Designing a minibinder against a Bacillales DUF3224 protein

A tyrosine on a beta strand, two positions before a loop proline, is the landmark of this site on the DUF3224 domain-containing protein from Bacillales. The surrounding strands mix hydrophobic and charged side chains, and nearby loops carry several glycines.

Target sequence: MTNSMQVKANFKLTKANEVIFSEIEGGTKLTQGCFTMEYSGGLHGEGVLQELKCYLPDGSATVYGLERITGCIEGKSGSLVLVHDGRYENGELTSHRKVMNGSGTGEWTGIFGEINFESGSADQFTITFDYYIE

The starting design, a helical minibinder of 69 residues: SERAMLRAMIKQAKADFKQNKADKKAAMAEARKTKSPEEQDELLKAFHDKAIDGQPYIVQLQEMLMMAN

Predicted structure:
């Protein structure tokens, strides 16, 4: 019964840095990554992401992070925080990103929403943001 | 192009990872017949080391693709 909205955007990474902060020989590697993103399309803006990964010997990695997006959606401006929960398998990312309750500012005050992202083998990296503002 | 080169590198890295898994399966099957438990553990660790080094490389290549124009 809410007036949910949907926008699509492309993104690219504008900075990427990842360092190992703990590892066990023959076991797992823990990394911390710092990334910035540029969004264009239905969401226009920038993201700053801090991300933790655990690389496993079976070829997967678990991914957790916090991203602050600052930008504009259909004439409304603000910021929000996404909680990332994802997984790499065979170099392909599947990621669920949920708006942290209470994180919206400006015209995004009261925003709720989520992104389900799959990198696949696509030439462009596209997100679909499903949201509503109370 | 940079994107085409990165895709080729990702393809090769994935193939190498898959080959390492196949090599592990074959080597461990033979080691069960011919090696002590301690030697089997050392062999398994070597294959796991190779796998855990290769996976971050694949992810790094994917991240580079996300940056490419």
């Amino acid at each position: 019964m809410t007036n949910s909205m949907q926008v699509k955007a492309n993104f690219k990474l504008t900075k990427a840095n990842e360092v190992i902060f703990s590892e066990i020989e023959g076991g797992t590697k823990l990394t911390q990554g710092c990334f910035t993103m540029e969004y264009s399309g239905g969401l226009h803006g920038e993201g700053v992401l801090q991300e933790l990964k655990c690389y496993l010997p079976d070829g997967s990695a678990t991914v957790y992070g916090l991203e602050r997006i600052t930008g504009c959606i259909e004439g409304k401006s603000g910021s929000l925080v996404l909680v990332h929960d994802g997984r790499y398998e065979n170099g392909e990312l599947t990621s669920h990103r949920k708006v942290m309750n209470g994180s919206g500012t400006g015209e995004w005050t009261g925003i709720f929403g989520e992104i389900n992202f799959e990198s696949g083998s696509a030439d462009q990296f596209t997100i679909t943001f499903d949201y509503y503002i109370e | 192009s940079e994107r085409a080169m990165l895709r080729a590198m990702i393809k090769q890295a994935k193939a190498d990872f898959k080959q390492n898994k196949a090599d592990k399966k074959a080597a461990m099957a033979e080691a069960r017949k011919t090696k002590s438990p301690e030697e089997q553990d050392e062999l398994l660790k070597a294959f796991h080391d190779k796998a855990i080094d290769g996976q971050p490389y694949i992810v790094q290549l994917q991240e580079m693709l996300m940056m490419a124009n």

None of these binders has been made or assayed, so every structure and binding effect is a prediction. Each variant is built on, and compared with, the best design so far, called the parent sequence.

1. I52V, in the binder's second helix, leaves the ranking about the same. Valine is one carbon smaller than isoleucine and similarly branched. Neither version can be placed on the target with confidence, so there are no contacts to compare.

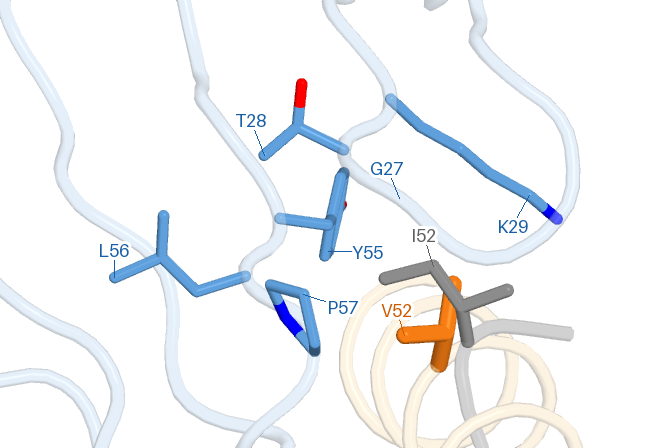
I52V near target K29, Y55, L56 and P57, with the old side chain gray, the new one orange and target residues blue. The close-ups each come from a single predicted structure, whose polar contacts are dashed; some don't hold up in repeat predictions, and the text doesn't count them.

2. Q55K, also in helix 2, is predicted to impair binding. A neutral amide becomes a positive charge, but without a reliable complex for either sequence the cause stays open.

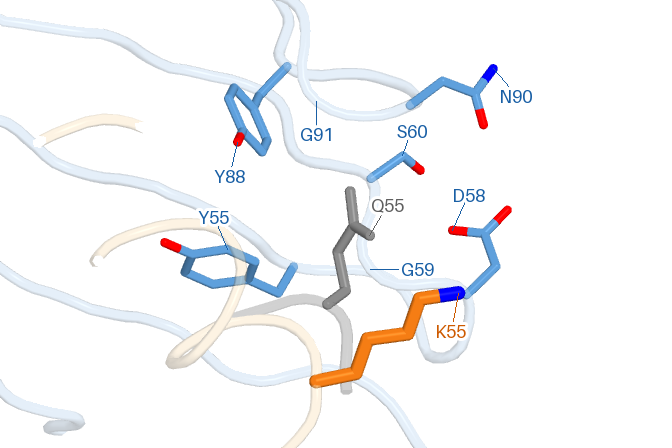
Q55K with target Y55, G59, Y88 and G91.

3. K45Y makes no appreciable difference in silico. Trading a flexible, charged side chain on helix 2 for an aromatic ring still leaves the binding mode unresolved, and the starting design remains the parent sequence.

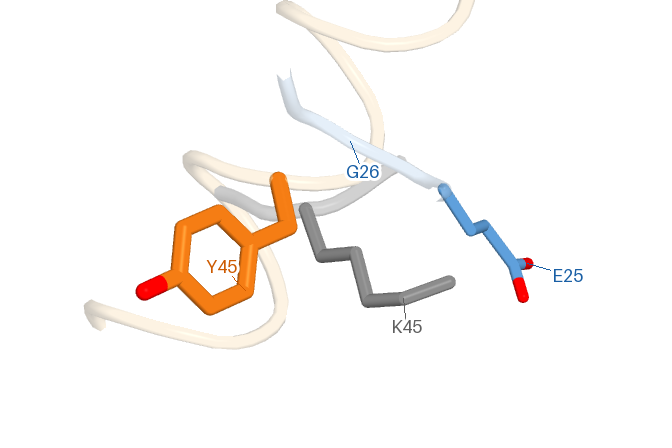
K45Y beside target E25 and G26.

4. D49N+Q55M ranks higher, and both helix 2 mutations are carried forward. A credible complex now appears: binder N49 hydrogen-bonds to the backbone of target G26, while binder M55 rests against target Y55 and G59. A neutral amide may suit that loop backbone better than a carboxylate, and methionine is a reasonable partner for a ring, but this variant cannot divide the credit.

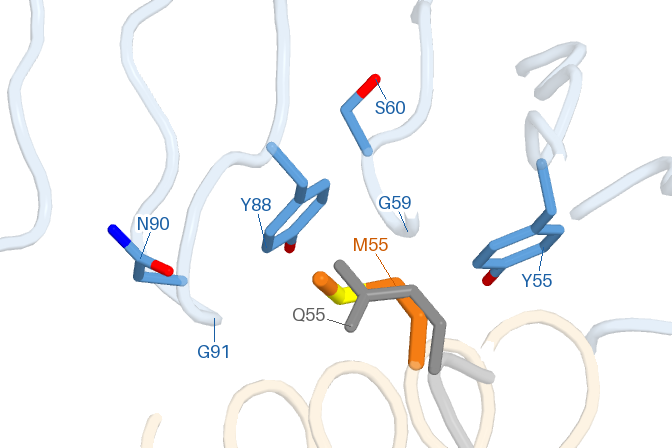
Q55M with target Y55, G59, Y88 and G91.

5. N69E, at the binder's C-terminal tip, ranks about level with the parent sequence and is not kept. Asparagine hydrogen-bonds to target K12, whereas glutamate only grazes it. Opposite charges do not guarantee a salt bridge, perhaps least of all at a chain end.

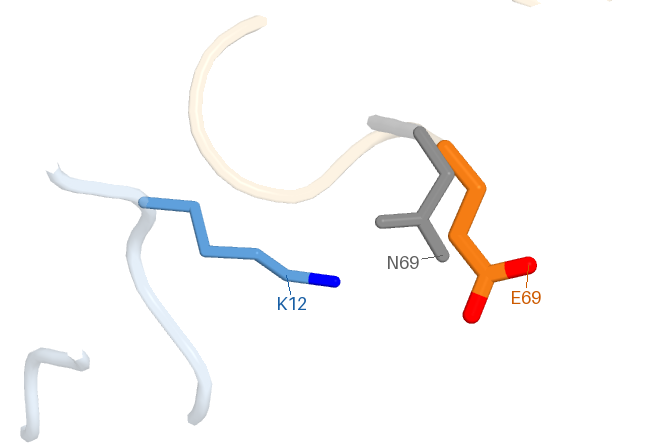
N69E beside target K12.

6. I52V, now on the D49N+Q55M background, again leaves predicted affinity essentially unchanged. Isoleucine lies against target K29, Y55, L56 and P57, while valine reaches only K29. The extra nonpolar contact apparently adds little, and I52 stays for now.

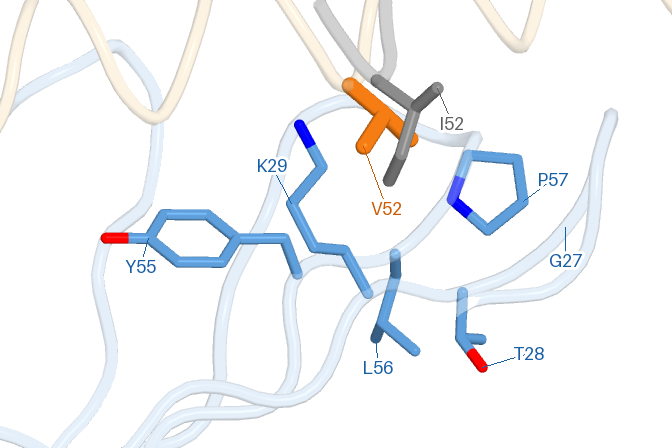
I52V with target K29, Y55, L56 and P57.

7. R3H, in helix 1, brings a predicted gain and joins the parent sequence. Arginine's hydrogen bond to the backbone of target D123 gives way to a glancing histidine contact with target F125, and binder R7 loses its salt bridge to D123. Binder N69 leaves target K12 to hydrogen-bond with the F11 backbone and lean on F125, while binder K45 meets target G26. The benefit may come from these shifts more than from histidine's own contact.

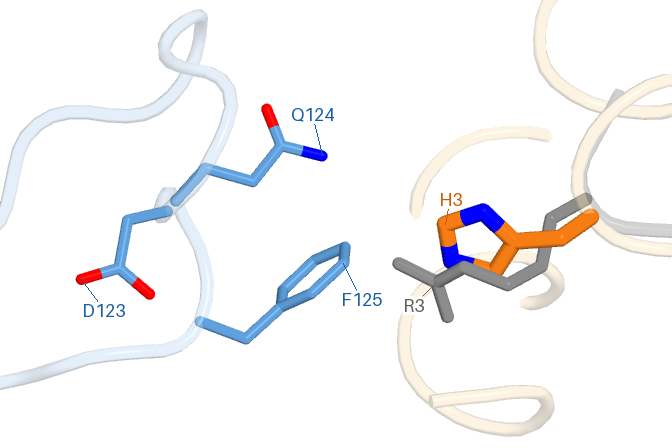
R3H with target D123, Q124 and F125.

8. With R7F+K14S, both in helix 1, predicted affinity falls sharply. In the parent sequence, R7 only brushes target Q124 and F125, but K14 lies on target G91 and forms a salt bridge with E92. The variant has no dependable placement. Losing the lysine is the likelier cause, though the pair alone cannot establish that.

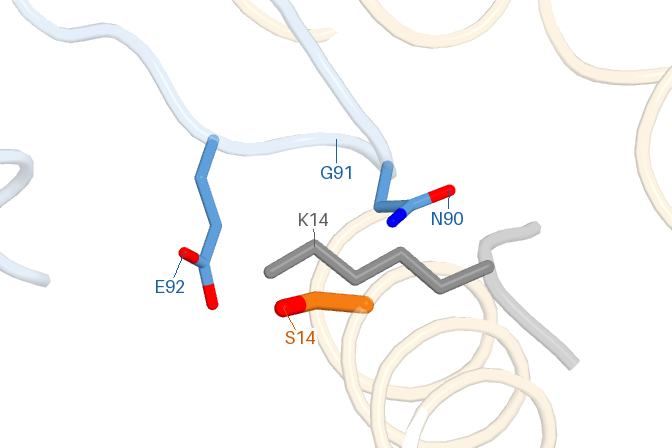
K14S with target N90, G91 and E92.

9. K14A alone also ranks far lower. Alanine is comfortable in a helix, but it cannot pair with target E92 or stretch across G91, and the complex again becomes uncertain. Removing this lysine is thus enough for a large predicted loss, probably because its charge and reach anchor helix 1.

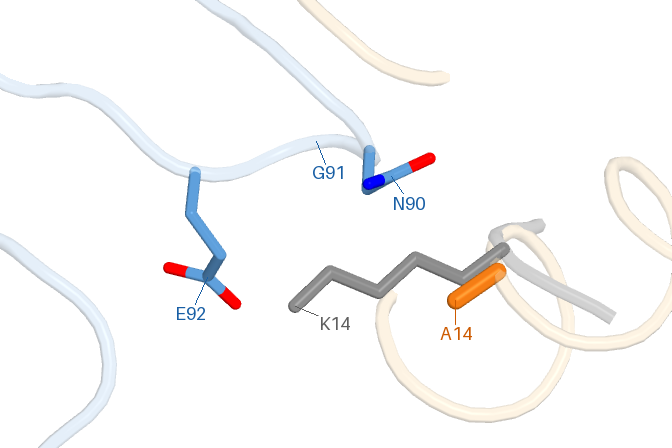
K14A laid onto the earlier design's pose, near target N90, G91 and E92.

10. H48F, in helix 2, underperforms badly in silico. Histidine sits against target P57, and with phenylalanine no convincing binding mode remains. A ring alone is evidently insufficient: this spot by the target's loops may need histidine's smaller size or its polar nitrogens.

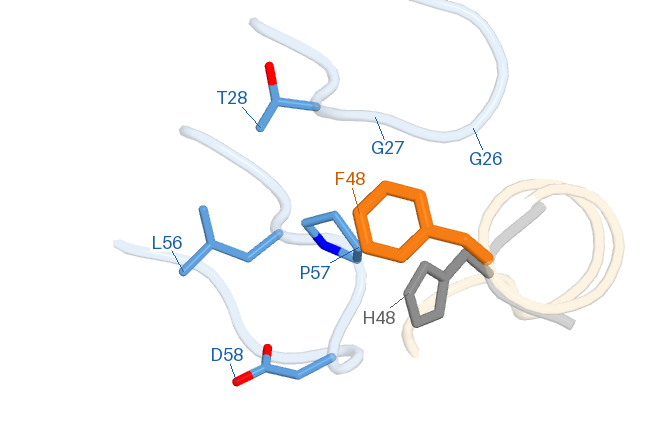
H48F laid onto the earlier design's pose, near target G26, G27 and P57.

11. D53Q, further along helix 2, has no clear effect on the ranking and is set aside. The salt bridge to target K29 dwindles to a marginal contact, and binder K45 loses touch with target G26. That ion pair seems dispensable, possibly because water competes well for both charges.

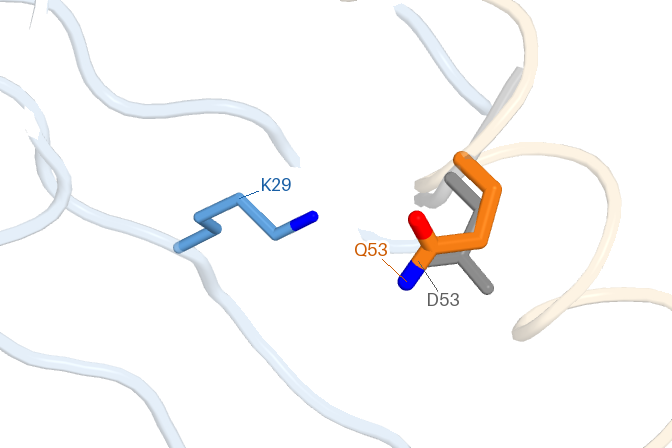
D53Q beside target K29.

12. F17L+M55Q, one mutation in each helix, performs about like the parent sequence in silico and is not adopted. Leucine hardly reaches target G59, where phenylalanine rests, while glutamine keeps methionine's contacts with target Y55 and G59. Binder position 55 therefore accepts either long, uncharged side chain here. This hints that D49N matters in variant 4, although the backgrounds differ.

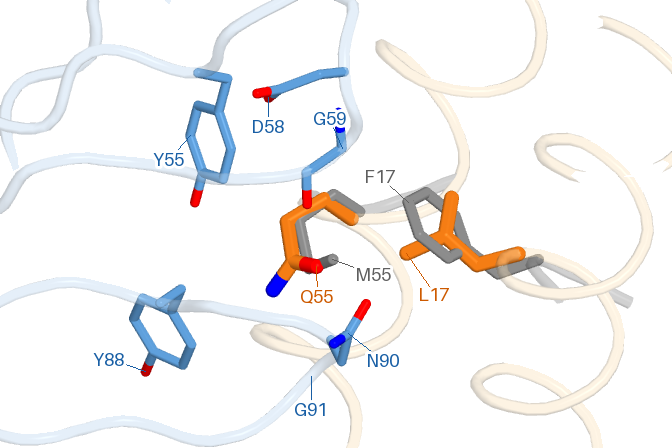
F17L+M55Q with target Y55, G59, Y88 and N90.

13. H48W+V59I produces a large predicted loss. Before these helix 2 mutations, H48 contacts target P57 and V59 contacts target Y55 and Y88; afterwards the binder cannot be reliably positioned. Both side chains grow, so crowding is plausible. The H48F result casts suspicion on tryptophan, but V59I is never tested alone.

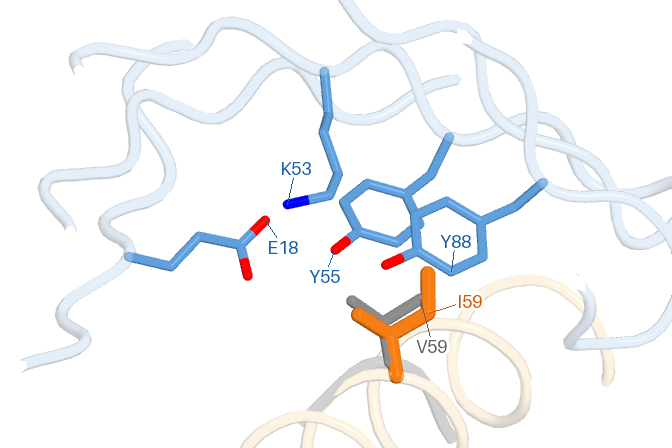
V59I with target E18, K53, Y55 and Y88.

14. P56M ranks far higher and becomes part of the parent sequence. Proline touches target Y55; methionine keeps that contact and extends to target I20. Two effects may combine: a long, flexible side chain covers more hydrophobic strand surface, and replacing proline restores a backbone NH that could make helix 2 more regular.

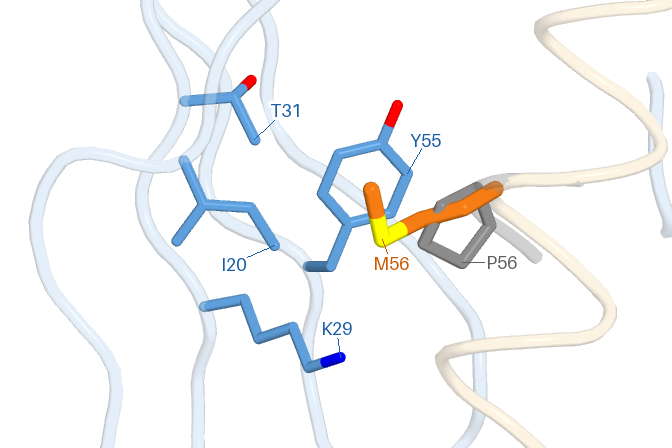
P56M with target I20, K29, T31 and Y55.

15. Q62F, in helix 2, is predicted to leave binding much as it is, so Q62 stays. Glutamine's hydrogen bond to the backbone of target G91 is exchanged for ring contacts with target Y88, S119 and F125, and binder V59 picks up target Y55. The added packing may simply offset the lost polar bond.

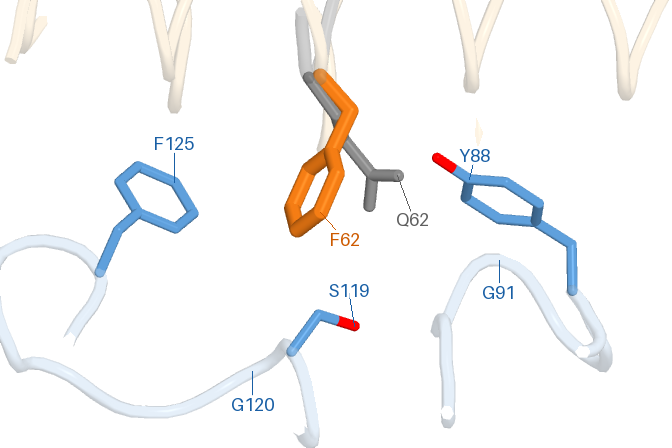
Q62F with target Y88, G91, S119 and F125.

16. R7K+M66D is predicted to impair binding severely. Binder R7, on helix 1, only skims the target, whereas M66, late in helix 2, nestles among target F11, L13 and F125 and shares a backbone hydrogen bond with L13. No trustworthy complex survives. Putting a short, charged aspartate on that hydrophobic patch is the probable cause, though it is not separated from the conservative R7K.

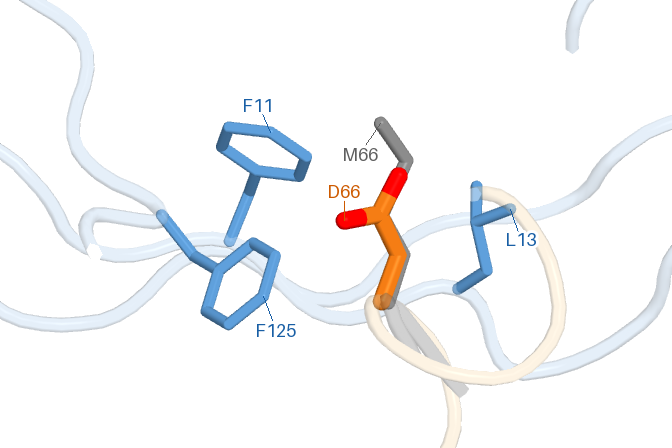
M66D laid onto the earlier design's pose, near target F11, L13 and F125.

17. F17L by itself ranks about the same, leaving the parent sequence unchanged. The smaller helix 1 side chain again nearly lets go of target G59, while binder M55 gains contact with target Y88 and binder V59 with target Y55. These adjustments appear to balance.

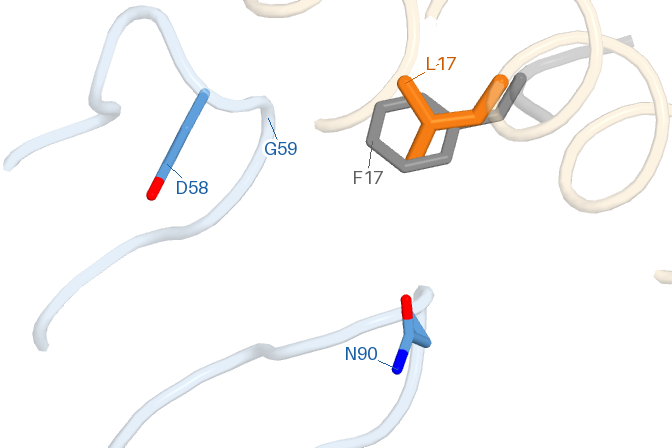
F17L with target D58, G59 and N90.

18. With F17L+I52T, predicted affinity rises, and both mutations are kept. Threonine gives up target P57 but still lies against K29, Y55 and L56, and it adds a hydrogen bond to K29. The shifts at binder 17, 55 and 59 repeat those of variant 17, which points to I52T as the source of the gain, at least alongside L17. Threonine is shaped like the valine tried earlier, so its hydroxyl probably makes the difference. The gain comes despite binder E42 approaching the similarly charged target E25.

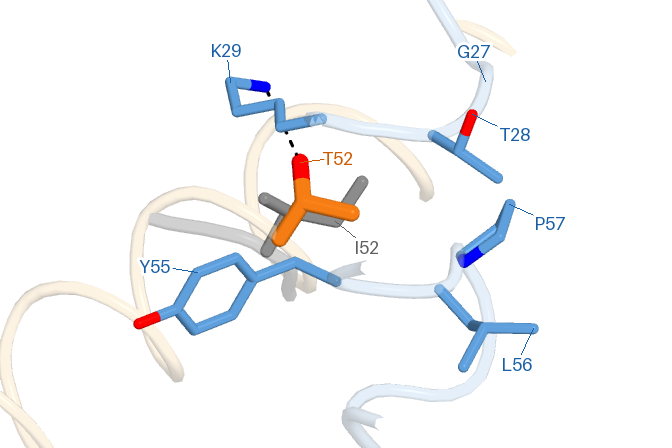
I52T with target K29, Y55, L56 and P57.

19. T52Y+M67E ranks far lower and is discarded. In the parent sequence's helix 2, T52 hydrogen-bonds to target K29 and M67 lies across target L13 and K15; the variant's placement is unresolved. Tyrosine may be too bulky for a position that accepts small branched residues, and glutamate may sit poorly against a leucine. Either or both could be responsible.

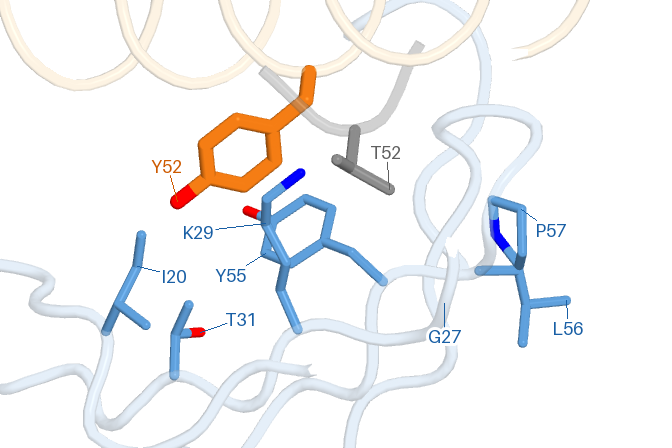
T52Y with target I20, K29, Y55, L56 and P57.

The best design overall is variant 18, which carries R3H+F17L+D49N+I52T+Q55M+P56M. It ranks far higher than the start and has a confidently predicted interface.

Final sequence: SEHAMLRAMIKQAKADLKQNKADKKAAMAEARKTKSPEEQDELLKAFHNKATDGMMYIVQLQEMLMMAN

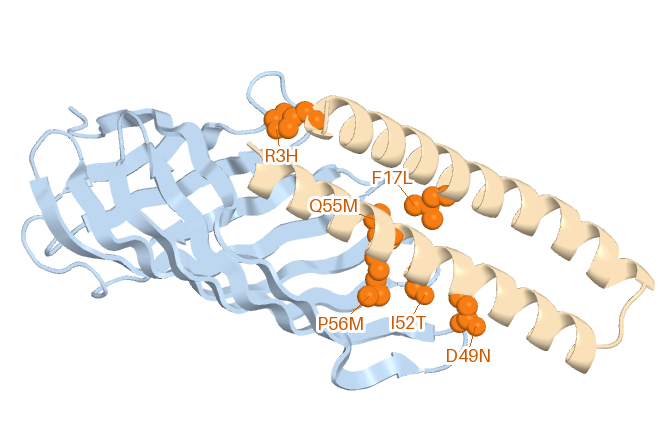
The whole final complex, with the target pale blue, the binder pale orange and side chains that differ from the start as orange spheres.

The predictions favor a binder whose second helix carries most of the interface, surrounding target Y55 with uncharged side chains at binder positions 52, 55, 56 and 59. Position 56 does much better with methionine, which reaches target I20, than with proline. Position 52 does best with a small threonine that can hydrogen-bond to target K29. Position 55 takes methionine or glutamine, and valine at 59 spans target Y55 and Y88.

Toward one end of that helix, the modelled interface uses polar binder residues H48 and N49 to bond with the backbone of target G26. Toward the other, it uses hydrophobic M66 and M67 to cover the patch around target L13. From helix 1, the predictions strongly favor a lysine at 14, paired with target E92. Binder positions 17, 53, 62 and 69 tolerate the substitutions tried, even though each gives up a contact.

The clearest things to avoid are shortening binder K14 and replacing H48 with a larger aromatic ring. On the weaker evidence of paired mutations, the predictions also disfavor a bulky residue at binder position 52 and acidic side chains at 66 or 67.